Mutating a minibinder against biotin carboxyl carrier protein

The binder covered a helix and two exposed strand edges on the biotin carboxyl carrier protein of acetyl-CoA carboxylase from Planctomycetia. The 67-residue design began with its own helix against the target's helix and a strand paired with each edge.

Target sequence: MAESPTGPSGEQPDPDNVRRIHRLVRMMQQYDLTAIDLVEGPTTIRLRRRTEAALPGPSHAAPALPAPTQAAAPLPGPSAAAPSAAPTAPPPAPEVDGLLIESPMVGTYYQSSAPDAPPFVTVGATVRPETTVCIIEAMKVFTEIPAGVSGRIAEILVQDKQPVEFGQPLFRVVPS

Starting binder: GESELERQRRLYEKNMAIIRAFNRFLEEELGIDVSDDDFSVRLRRHKDYTEFRYEAPGFRIRVYVRN

Co-folded model of the target and the binder:
């Protein structure tokens, strides 16, 4: 037998897909998401918030992708007021030889994107604020951690697969 | 202003709320077992947005949110 008939086959867009799209649109509004791409079996849903991509014409030859309907126009929904503290915190004084990159979450430290991949950074590497320096994993959520500073990695303070806590120093960086 | 650690913590909490909502959607609407060993989600932060990439056999989801 060449192909297994596993999974949902033959299902066409119907009330279930309409319900799914409505839920996705509500989540986009609630969390201010800009795009969702979902592909499951024969079903493709693509939702966009700011600018609707030009759709293929609904001609006889173009299968109507589940139209990203703009049924829910983005509403101007005022959020709760932003609670802000006064911006008076003094800059943290650098400890000897630089700054620390600290973990923003509890989890497990990984030095690379895969077990056989090279580390994101090594001692001596130059980083920019957007440079990914590691992954912290919690409950199957793998979060790439950016450096948040510019400079050179002076020391790596944790080991691959080490548990880490909020605020735990991961890297020491000499600014450049 | 907000320290970099506080900013990363705030973004982490926001991203976890989004993940919880999507996990509920996946379970309720698609019947996907989010506790499956083959299910995971990767968060990649770009300069102006964060990408959520769900990794599991049989489907592909990417979600984008402004930072």

All structures and binding outcomes here came from computation, and none was measured. Each step mutated the reference, meaning the best binder so far, which at first was the starting design.

Step 1 changed R to H at position 44 and V to W at position 63. The arginine had formed a salt bridge with target E144, and the valine had touched target L33. The predicted binding call was a loss. The histidine kept a hydrogen bond to E144, and the tryptophan also reached target I36, but binder F22 left target L24. The lost charge pair or the added bulk may have been responsible, and the reference stood.

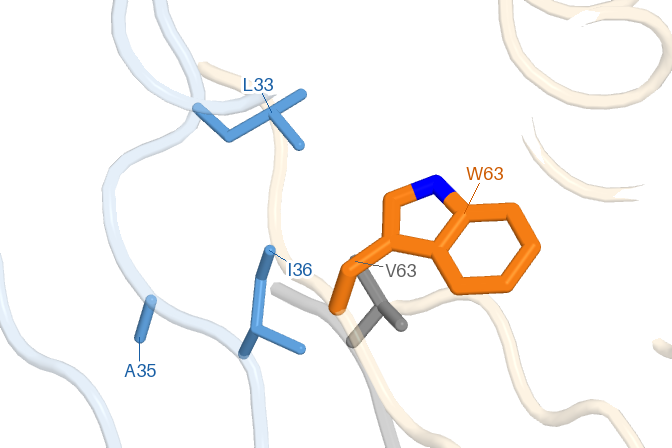
V to W at position 63 near target L33, A35 and I36, with the old side chain gray, the new one orange and target residues blue. Each close-up shows one of several predicted models, with close polar atoms joined by dashes; the discussion ignores those that don't recur across predictions.

Step 2 changed E to V at position 4 and R to Q at position 45, which had rested against target G148 and P146, respectively. Predicted binding came out stronger, and this became the reference. Both new side chains only grazed those partners. Elsewhere, binder D37 gained a salt bridge with target K140, and binder G58 a backbone hydrogen bond with target G41, so the benefit may have been indirect.

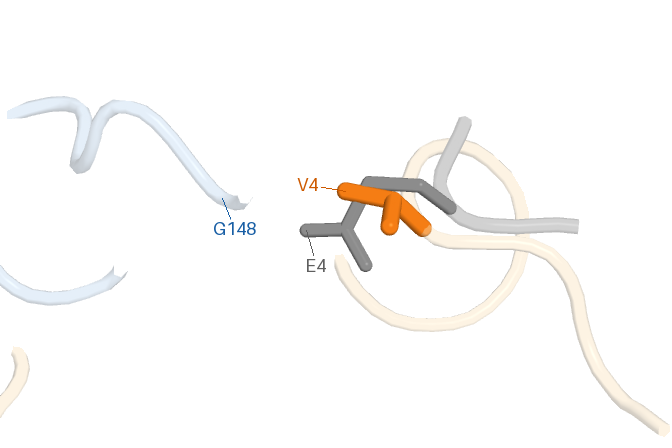
E to V at position 4, beside target G148.

Step 3 changed A to R at position 17, which had brushed target Y31, and I to V at position 61, which had lain against target L38. The variant gained predicted affinity, and both mutations were carried forward. Each new residue kept much the same contact. Packing shifted nearby, with binder L30 meeting target L38 as binder F25 left it, but the contacts offered no clear explanation.

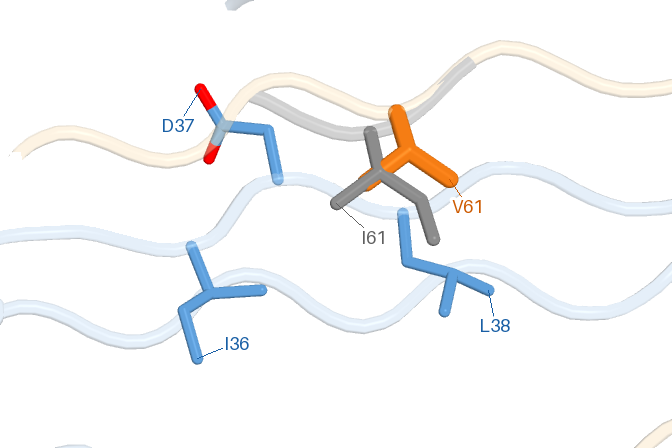
I to V at position 61, with target I36, D37 and L38.

Step 4 changed L to M at position 43 and T to S at position 50. The leucine had touched target T143 and hydrogen-bonded through its backbone to target F142 and E144, while the threonine had no lasting contact. Relative to the reference, the variant was predicted to bind about the same and was set aside. Methionine kept those contacts and added target V141, suggesting that a flexible, nonpolar chain could stand in for leucine.

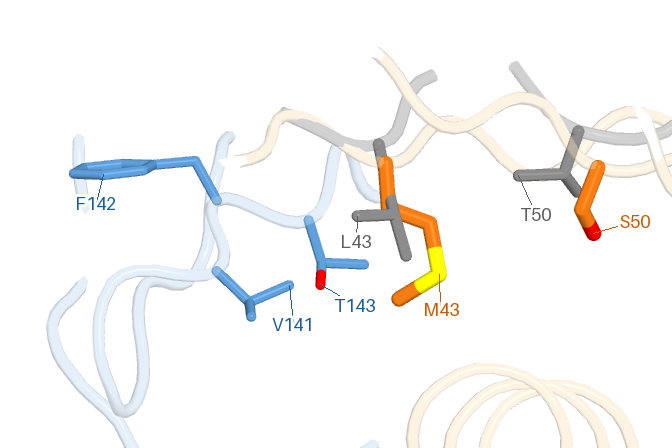
L to M at position 43 and T to S at position 50, with target V141, F142 and T143.

Step 5 changed L to F at position 43, on that strand edge, and E to F at position 51, which had no lasting target contact. The pair produced much weaker predicted binding and was dropped. F43 of the binder made the same contacts as methionine had, and F51 made none, so contacts did not explain the loss. A rigid ring may have fitted poorly at either site.

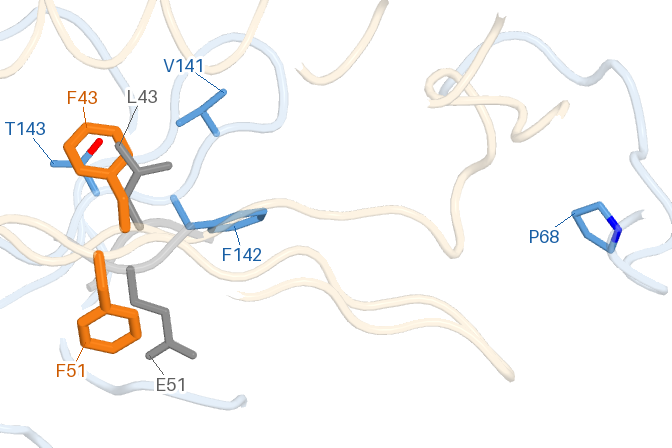
L to F at position 43 and E to F at position 51, with target P68, V141, F142 and T143.

Step 6 changed F to M at position 25, R to Q at position 42 and L to H at position 43. The phenylalanine had lain along target R20, R23, L24 and M27, the arginine had touched target F142 and hydrogen-bonded to the backbone of target S113, and the leucine had met target T143. The predicted call was a large loss, so the reference stood. Methionine lost R20 and glutamine lost S113, although histidine gained a hydrogen bond to T143. Thinner packing on both helix and strand was a plausible cause.

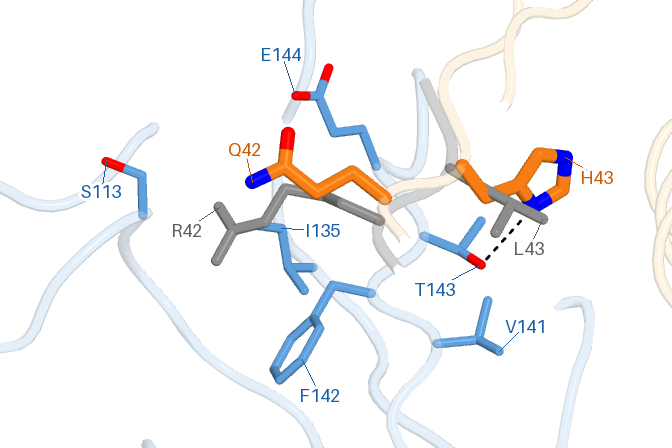
L to H at position 43 and R to Q at position 42, with target S113, I135 and V141 through E144.

Step 7 changed I to V at position 19 and L to M at position 43, which had touched target V141 and T143, respectively. Predicted binding came out about equal to the reference, which was retained. The shorter valine hardly reached V141, while methionine picked it up, perhaps compensating.

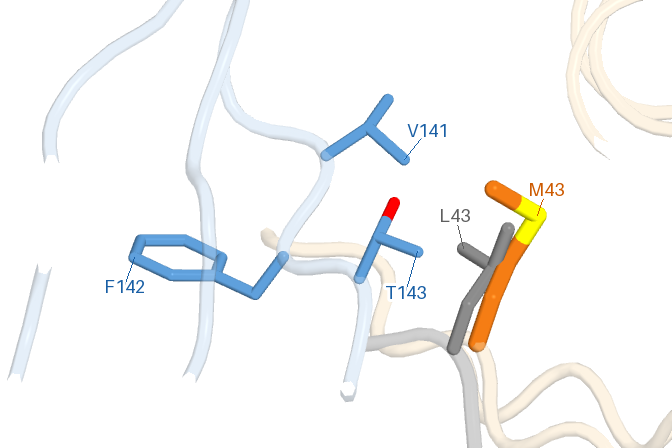
L to M at position 43, with target V141, F142 and T143.

Step 8 changed L to Y at position 5 and E to D at position 29. The leucine had nestled among target E102, P104 and F166, and the glutamate had formed salt bridges with target R19 and R23. The variant lost much of its predicted affinity and was discarded. Tyrosine kept only F166, and aspartate lost the bridge to R19. The ring may have been too large for its site, or the acid too short to span both arginines.

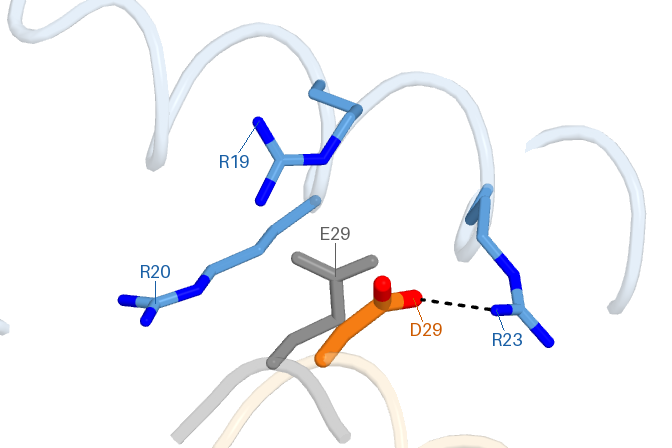
E to D at position 29, with target R19, R20 and R23.

Step 9 changed K to R at position 47, T to S at position 50 and V to P at position 65. Only the valine had a steady target contact, with L33. The variant was predicted to bind better and became the reference. Proline kept that contact, binder R66 gained a backbone hydrogen bond with target D32, and binder L43 and V63 reached target V141 and I36, respectively. Proline restricts the backbone and may have steadied the strand's end, though it was never tried alone.

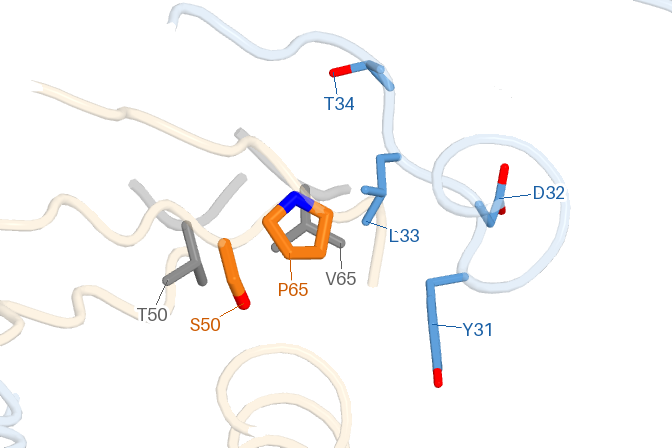
V to P at position 65 and T to S at position 50, with target Y31, D32, L33 and T34.

Step 10 changed R to Y at position 60 and R to K at position 66. The former had paired its backbone with target V39, while the latter had touched target D32 and T34, forming a salt bridge with D32 near the like-charged target R49. The mutations left predicted binding essentially unaltered and were not kept. Tyrosine added packing against V39. Lysine lost both the salt bridge and the repulsion, which may have balanced out.

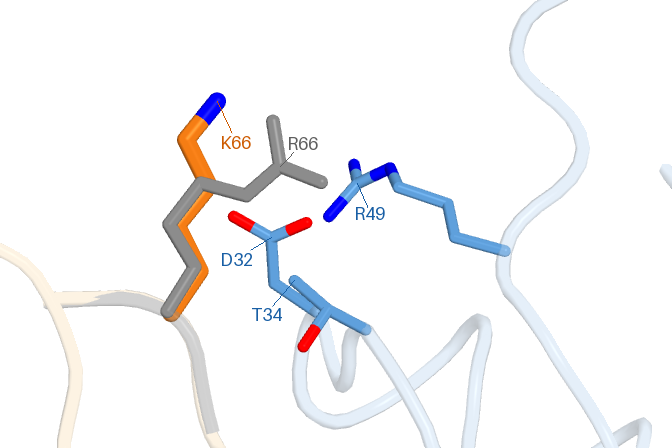
R to K at position 66, with target D32, T34 and R49.

Step 11 changed I to T at position 19, which had touched target V141, and R to E at position 42. In this reference, the arginine lay across target I135 and F142, hydrogen-bonded to S113 and formed a salt bridge with E144. The predicted call was a large loss, and the reference stood. Threonine lost hold of V141, and glutamate gave up the arginine's contacts while putting a negative charge beside E144. That repulsion probably contributed.

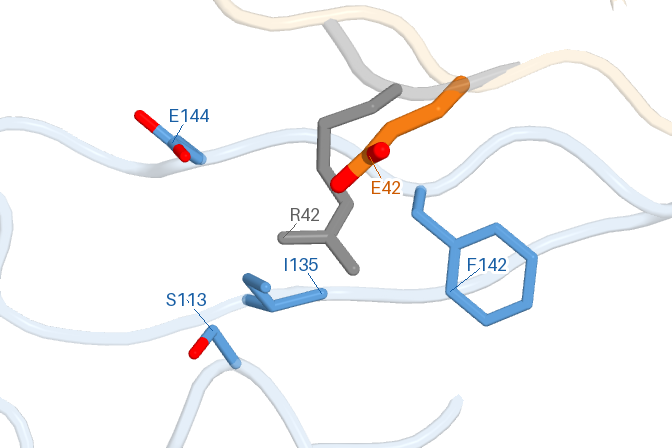
R to E at position 42, with target S113, I135, F142 and E144.

Step 12 changed R to L at position 60, backbone-paired with target V39, and Y to A at position 64, which had hydrogen-bonded to target T34 and A35 and leaned on A35. Predicted binding came out about level, so the reference stayed. Leucine added contact with V39, alanine lost the packing against A35, and the hydrogen bonds survived. These positions seemed to work mainly through their backbones.

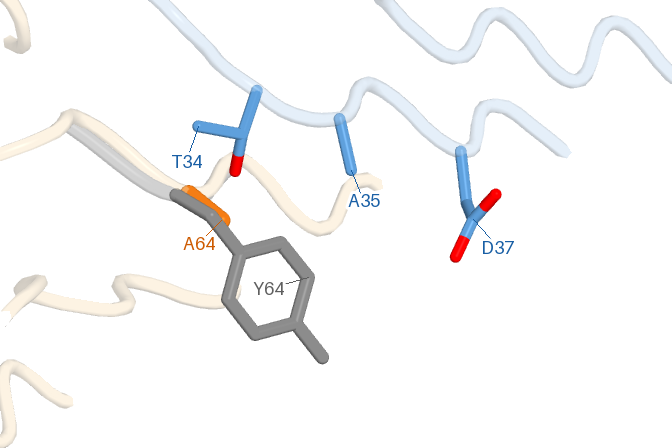
Y to A at position 64, with target T34, A35 and D37.

Step 13 changed E to I at position 28, which had formed a salt bridge with target R23, and L to F at position 43, now against target V141 and T143. Predicted affinity fell sharply, and the variant was dropped. Isoleucine made no lasting contact, and phenylalanine missed V141. The lost charge pair may have mattered, and the result echoed the earlier loss with a ring at position 43.

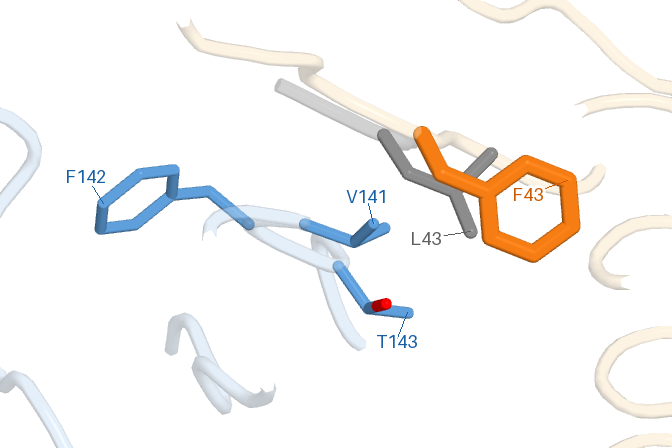
L to F at position 43, with target V141, F142 and T143.

Step 14 changed V to Q at position 41 and R to W at position 42. The valine had touched target V141 and paired its backbone with target K140 and F142, and the arginine had reached from target S113 to E144. The variant was predicted to bind far worse and was discarded. The model could not place it reliably, so its contacts were unknown. Making a nonpolar contact polar while removing the neighboring charge may have unsettled the strand pairing.

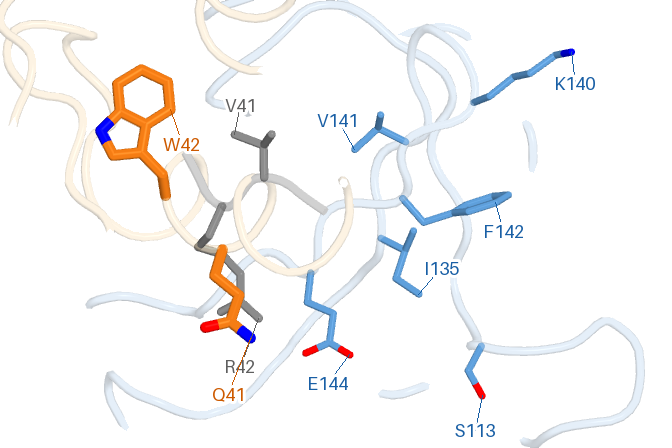
R to W at position 42 and V to Q at position 41, with target S113, I135, K140, V141, F142 and E144.

Step 15 changed L to W at position 30, which had touched target R20 and L38, and R to H at position 62, backbone-paired with target D37. The pair produced about the same predicted binding and was not kept. All those contacts persisted, and tryptophan added packing and a hydrogen bond with target E40. The site apparently had room for a ring, but extra contacts brought no evident advantage.

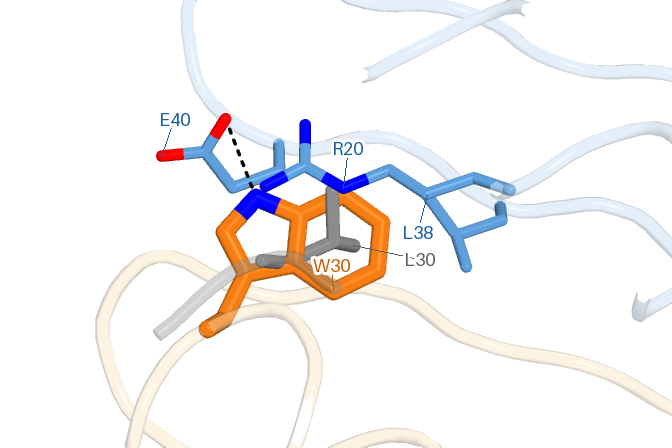
L to W at position 30, with target R20, L38 and E40.

Step 16 changed Q to R at position 8, L to M at position 43 and R to P at position 66. The glutamine had touched target P104 and P146, the leucine target V141 and T143, and the arginine target D32 and T34. The predicted call was a large loss, and the reference stood. The new arginine lost P146, and methionine preserved leucine's contacts. Proline, which has no backbone NH to donate, lost the hydrogen bond and salt bridge with D32 and the contact with T34. Since methionine had been tolerated earlier, the other mutations were the likelier causes.

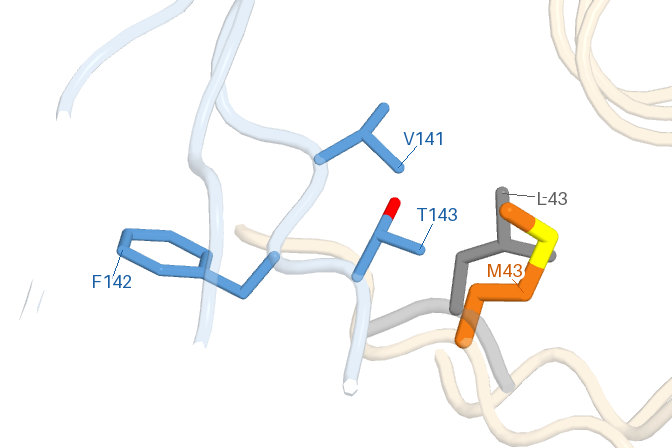
L to M at position 43, with target V141, F142 and T143.

The best design overall came from step 9. It carried V4, R17, Q45, R47, S50, V61 and P65, and was predicted to bind far better than the start, with a confidently modelled interface.

Final binder: GESVLERQRRLYEKNMRIIRAFNRFLEEELGIDVSDDDFSVRLRQHRDYSEFRYEAPGFRVRVYPRN

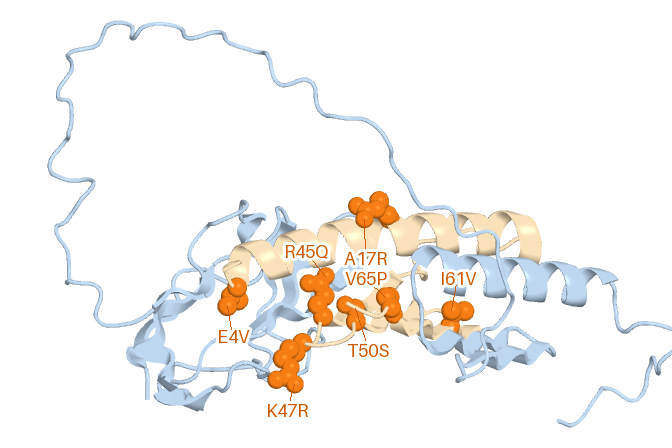
The final complex, with the target pale blue, the binder pale orange and side chains that differ from the start as orange spheres.

Because mutations always came in groups, the preferences of single positions remained inferences. Along the target's helix, the predictions favored binder F22 and F25 against the nonpolar patch around target L24, and glutamates at binder positions 28 and 29 facing target R23 and R19. They also favored leucine at position 5, against target P104 and F166, and a nonpolar residue at position 19, near target V141.

On the edge running from target K140 to E144, the predictions favored valine at binder position 41, arginines at 42 and 44 facing the acidic E144, and leucine or methionine at 43. On the edge from target D32 to V39, they favored intact backbone pairing and compact nonpolar residues at binder positions 61, 63 and 65, with latitude at 60, 62 and 64. The changes to avoid, each part of a predicted loss, were rings at 43, tryptophan at 63, proline at 66, and replacement of the charged residues at 28, 29, 42 and 44.